Designing a minibinder against an Actinomyces DUF192 protein

The surface our binder covers is mostly loop, with some helix and strand, and it mixes aromatic and aliphatic side chains with several arginines. It belongs to a DUF192 domain-containing protein from Actinomyces.

Target sequence: MSAQKDGAGNGGSPSVKTPTWAPTGAPPEVLVVDGRVTDVPLWRARKRKERNTGLLGTDGLHGALWIESCNWIHTFGMRYDIDVVYINRRGLVVAVTTAARRRLGAPRFSAHSVIEMEAGHAALAGIREGSTCRATKHD

Starting binder, 92 residues: GFSKKEIDEKLEDVADSIGGQHMSNSVHEKVVLANKKKGKSAEDDKEFMKFFIKEVNKAGDEAIAAGKSEKEAIEAARKKAVKLLKDLVDAN

This is the structural model for those sequences.
Amino acid sequence: MSAQKDGAGNGGSPSVKTPTWAPTGAPPEVLVVDGRVTDVPLWRARKRKERNTGLLGTDGLHGALWIESCNWIHTFGMRYDIDVVYINRRGLVVAVTTAARRRLGAPRFSAHSVIEMEAGHAALAGIREGSTCRATKHD
Amino acid sequence: GFSKKEIDEKLEDVADSIGGQHMSNSVHEKVVLANKKKGKSAEDDKEFMKFFIKEVNKAGDEAIAAGKSEKEAIEAARKKAVKLLKDLVDAN
Repeated sequence: MSAQKDGAGNGGSPSVKTPTWAPTGAPPEVLVVDGRVTDVPLWRARKRKERNTGLLGTDGLHGALWIESCNWIHTFGMRYDIDVVYINRRGLVVAVTTAARRRLGAPRFSAHSVIEMEAGHAALAGIREGSTCRATKHD
Repeated sequence: GFSKKEIDEKLEDVADSIGGQHMSNSVHEKVVLANKKKGKSAEDDKEFMKFFIKEVNKAGDEAIAAGKSEKEAIEAARKKAVKLLKDLVDAN
């Protein structure tokens, strides 16, 4: 491209692959599936602003987002499809769905929280209905 | 039973829920309470929830099909959600 003085080639803005409300860099936690500590970085959305924003404004996610106090999500404003892992109070996975963009999903009243990942990534992490999920700090 | 203040608070919760990614389960609680006041059953609650989700998605889809922005489609979905809950409560 002949006009590259600005550093913005034909791609525009850099891709955003971490939650917009989180500090830059890796989150302090990783996902634990069925007692196995994984290498999947895990963000926690606890505050109202974090839970409301979720993954809005991102182009993907290098990891997983655990949204606390949540059993019902929508994907309006999302840029990509996500897996939604519904988890009860004890960390048991009660459902796993893939949510297309621009959808109000159905609630899961037995769920207490959700984990969101890029579509297909829950299976890659070994998450299935009946799995247990927890968070643990690095080291 | 709902007071007017409780109704207004429930409608505001719906607007906040659609405005963010997470949805509060209080929407379902509001449906259950409104239907119980009318003497309706748990089956009526499920039927309304299916209708609610369908109509909210339809409002968003119709906005996109009309060439509106993502932000406008979200607002259409929010307005439909609020309207449906208000109609449910007021039709008592």

All the structures and binding outcomes here are computed, not measured. Each step makes one edit to the binder and is judged against the running best, initially the starting design.

Q: Binder I53, in helix 3, rests against target L104 and A106. Which way, if any, does I53K move binding?

A: Sharply downward, in the prediction. No reliable bound structure emerges, plausibly because lysine brings a charge into a nonpolar patch.

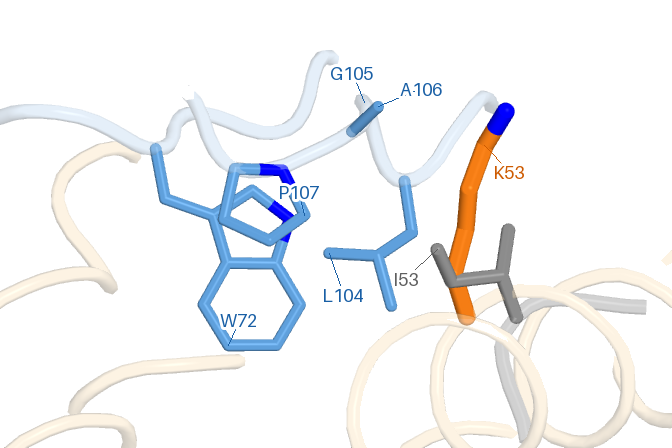
I53K near target L104 and A106, with the old side chain gray, the new one orange and target residues blue. Each close-up shows one of several predicted models, with close polar atoms joined by dashes; the discussion ignores those that don't recur across predictions.

Q: Does I53L, at that same contact with target L104 and A106, leave binding unchanged?

A: No, predicted binding falls steeply, and the binder cannot be placed with confidence. Leucine matches isoleucine in size and greasiness, so shape probably matters too.

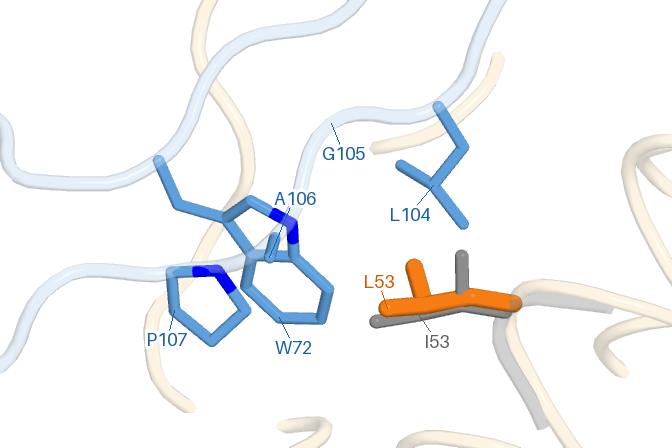
I53L beside target W72, L104 and A106.

Q: Is I53V, facing the same target pair, affinity-enhancing, affinity-reducing or neutral?

A: Affinity-reducing, as modelled. Valine still reaches target L104 but not A106. Binder M23 also loses target I73, and binder E70 its salt bridge to target R102. Valine shares isoleucine's branch near the backbone but is a carbon short, which may explain a milder loss than with leucine.

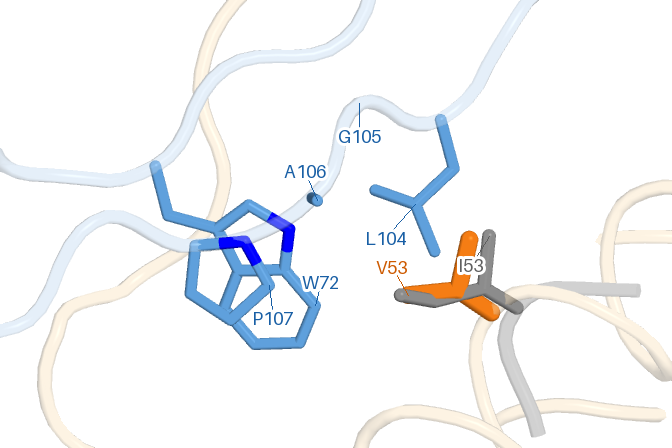
I53V beside target W72, L104 and A106.

Q: Binder D61, in helix 3, forms a salt bridge with target R103. In which direction, if either, does D61K take binding?

A: Predicted binding deteriorates greatly, with no dependable complex. The likely cause is that an attraction becomes a repulsion between positive charges.

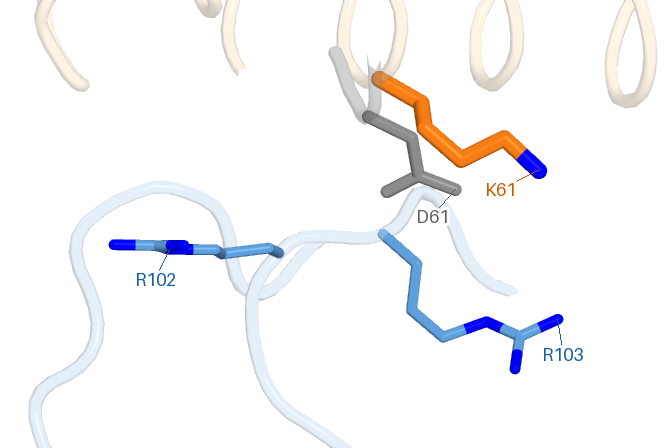
D61K near target R102 and R103.

Q: Does binding hold steady when D61Y replaces that partner of target R103?

A: No, it is computed to drop far, again without a convincing placement. Tyrosine is uncharged, so losing the acid may be enough to explain both results here.

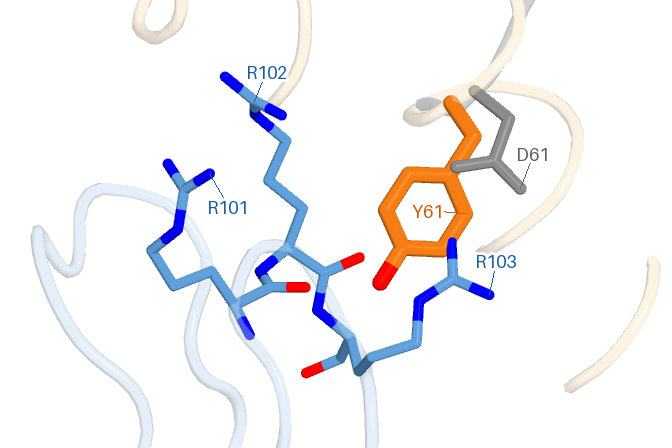
D61Y, overlaid on the earlier design's pose, near target R101, R102 and R103.

Q: Binder V27, in helix 2, leans on target W72. How would you classify V27E?

A: As affinity-reducing, by prediction. Glutamate pairs with target R48 but leaves W72. Despite some new contacts in the binder's loop, its Q21 loses target E116 and its M23 loses target H74 and L104. The salt bridge apparently cannot repay those losses.

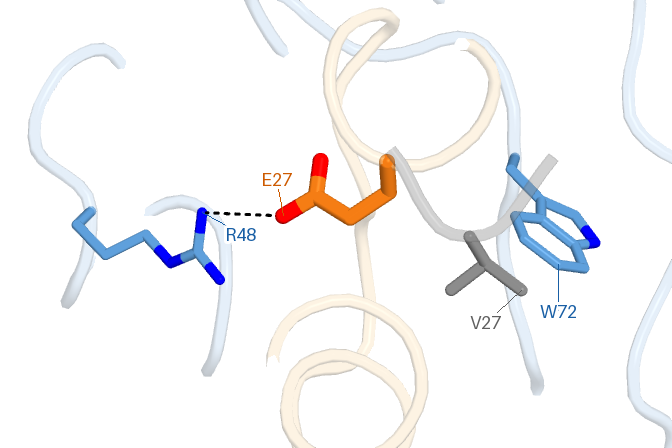
V27E with target R48 and W72.

Q: Binder M23, in the loop, pairs backbones with target W72 and nestles against W72, I73, H74 and L104. Where does M23H send binding?

A: Downward, in the model. Histidine keeps the backbone pairing and extends it to target N71, but packs only against H74, while binder I53 loses target A106. Flexible, nonpolar methionine probably fills this space better.

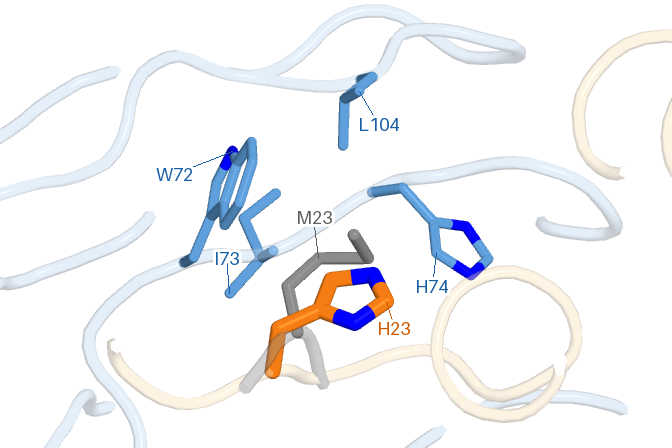
M23H among target W72, I73, H74 and L104.

Q: Binder S17, in helix 1, only grazes target H74. Does S17Q leave binding as it is?

A: No, expected binding goes down. Glutamine makes the same marginal contact, so the contacts do not explain the loss.

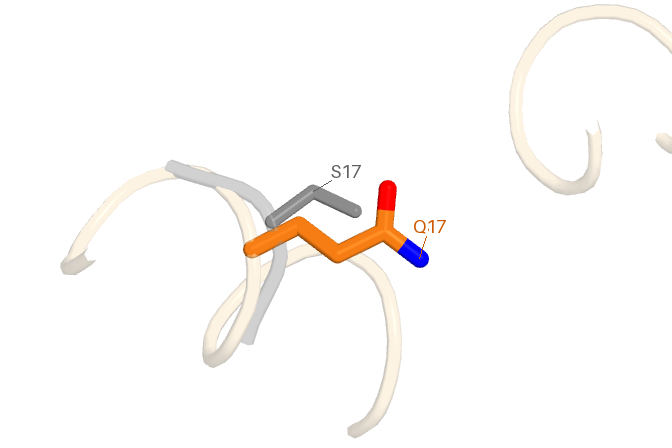
S17Q, with no target residue close enough to draw.

Q: Binder F52, in helix 3, lies against target W72 and L104. Does F52D enhance affinity, reduce it or neither?

A: It greatly reduces predicted affinity, leaving no trustworthy bound arrangement. A short, charged side chain presumably cannot cover these hydrophobic residues as the ring does.

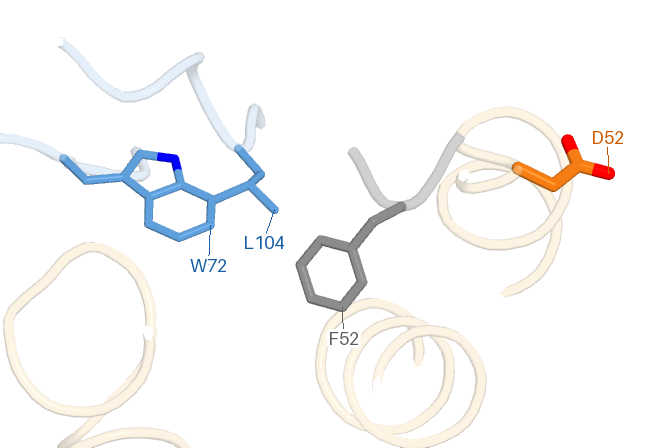
F52D, overlaid on the earlier design's pose, near target W72 and L104.

Q: Binder N25, in helix 2, just brushes target N71. Does N25D push binding up or down?

A: No clear change is predicted. Aspartate also only skims target N71, which suggests that this peripheral position tolerates the charge. The starting design remains the running best.

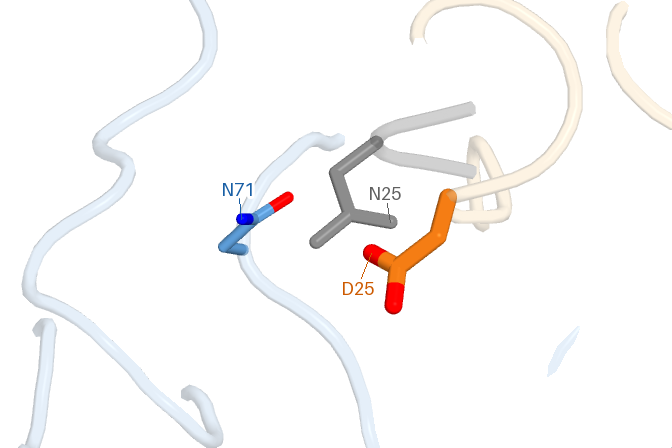
N25D beside target N71.

Q: Binder H22, in the loop, hydrogen-bonds to target R51 and N52 and sits against R51 and C70. Is binding the same after H22R?

A: No, predicted binding goes up, and the edit is carried forward. Arginine keeps the packing and the bond to target N52 and adds one to the backbone of target S69, while binder V56 gains target F76. Its reach may offset the nearby positive charges of target R48 and R51, though the cause is uncertain.

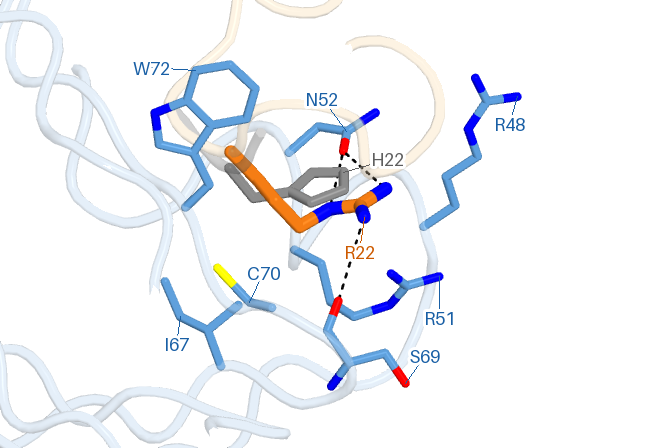
H22R among target R48, R51, N52, S69 and C70.

Q: Binder G60, in helix 3, has no lasting contact with the target. Which category fits G60F?

A: Affinity-enhancing, as computed, so it joins H22R in the running best. The ring settles against target F76 and R102, although binder I64 loses R102. It probably fills space that glycine leaves empty, and replacing glycine may also steady the helix.

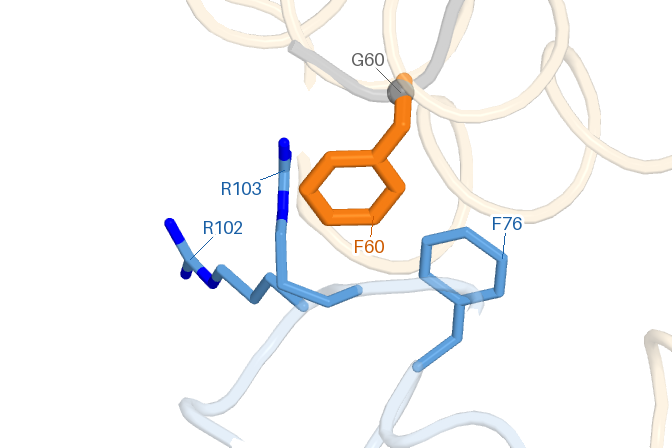
G60F with target F76, R102 and R103.

Q: Binder V31, in helix 2, makes no consistent target contact. What direction, if any, do you expect from V31I?

A: Modelled binding deteriorates. Isoleucine does not engage the target either, and binder M49 gains target P107, so the contacts offer no clear explanation.

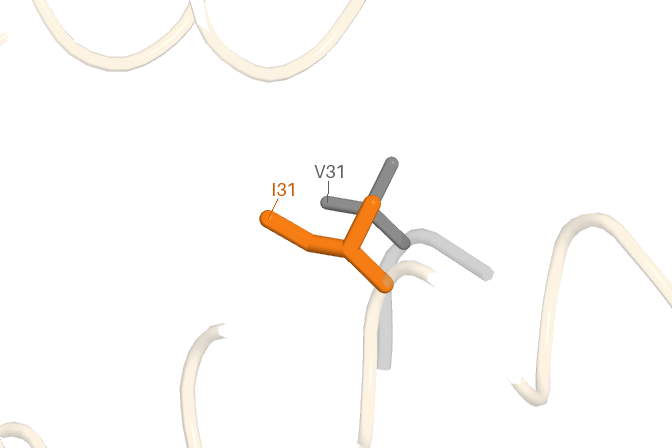
V31I, with no target residue near enough to show.

Q: Binder K30, next door, also lacks a steady target contact. Does K30L leave binding unchanged?

A: No, it rises in the prediction, and K30L enters the running best. Leucine adds no contact to account for this. It might stabilise the binder's own helix or packing.

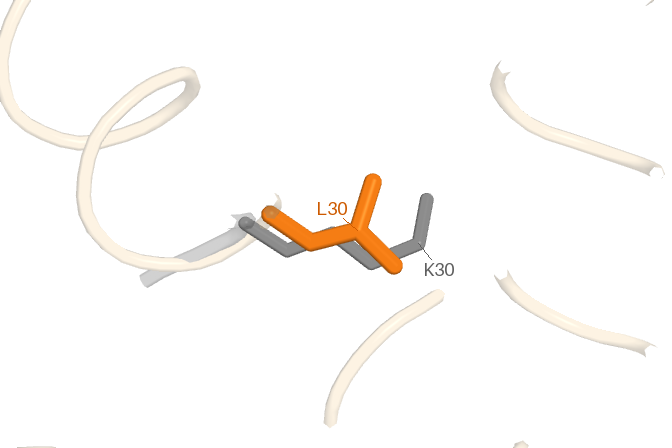
K30L, with no target residue within drawing distance.

Q: In the running best, binder R22 lies against target R51, N52 and C70 and hydrogen-bonds to N52. How would you categorise R22V?

A: Roughly affinity-neutral, by prediction, so arginine stays. Valine retains target R51 and C70, shedding both the bonds to N52 and the like-charge pairing. These changes may cancel, which suggests that arginine's hydrogen bonds are not essential.

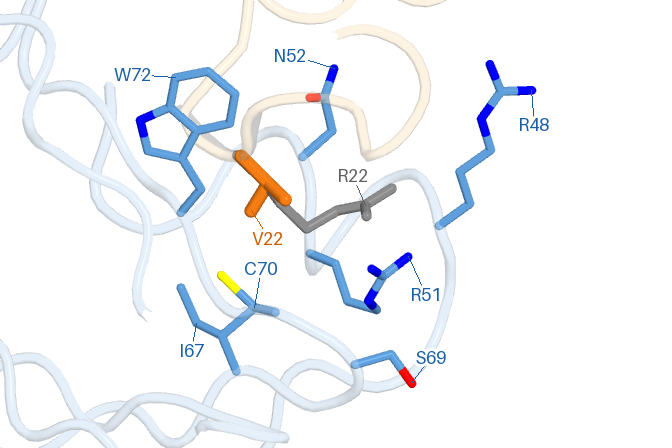
R22V near target R51, N52 and C70.

Q: Binder N57, in helix 3, touches target R103 and L104 and hydrogen-bonds to the L104 backbone. Which way does N57D shift binding?

A: Neither way appreciably, as modelled, and asparagine stays. Aspartate keeps the backbone bond and forms a salt bridge with target R103, but stops packing against L104. Elsewhere the binder gains target G54, G105 and P107, while its F52 loses target W72. Gains and losses seem to balance.

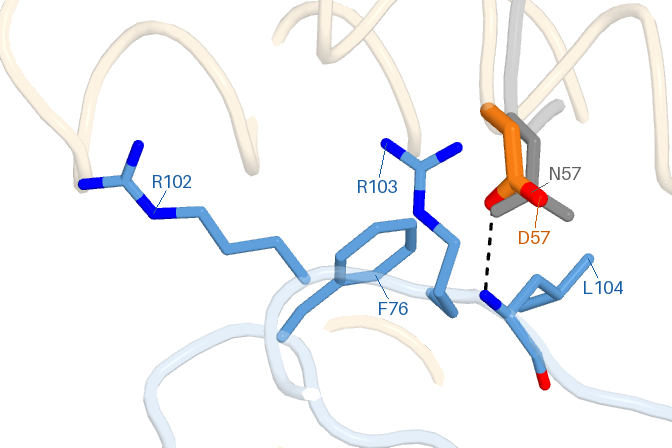
N57D near target R103 and L104.

The best design overall carries H22R, K30L and G60F, and is predicted to bind far better than the start, with a confidently modelled interface.

Final binder: GFSKKEIDEKLEDVADSIGGQRMSNSVHELVVLANKKKGKSAEDDKEFMKFFIKEVNKAFDEAIAAGKSEKEAIEAARKKAVKLLKDLVDAN

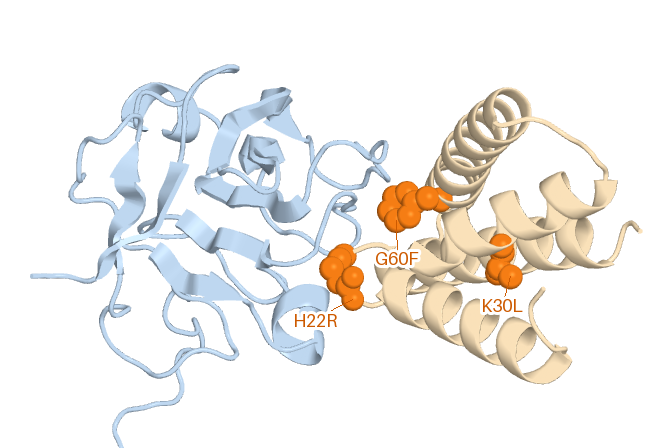
The whole final complex, with the target pale blue, the binder pale orange and the side chains changed by H22R, K30L and G60F as orange spheres.

So what does this target want? The predictions favor well-fitted hydrophobic side chains over target W72 and L104, supplied by binder M23, V27, F52 and I53. They also favor an aromatic ring at binder position 60, against target F76 and R102, and an acid at binder position 61, opposite target R103. The binder's loop adds backbone hydrogen bonds to target N52, W72 and H74. Within the binder, arginine and valine serve about equally at position 22, as do asparagine and aspartate at 25 and 57, and leucine is preferred to lysine at 30.

The predictions argue against putting polar or charged side chains on the hydrophobic patch, reshaping binder I53 or removing the charge of binder D61. Even mild edits with little or no target contact, such as S17Q and V31I, can cost predicted affinity.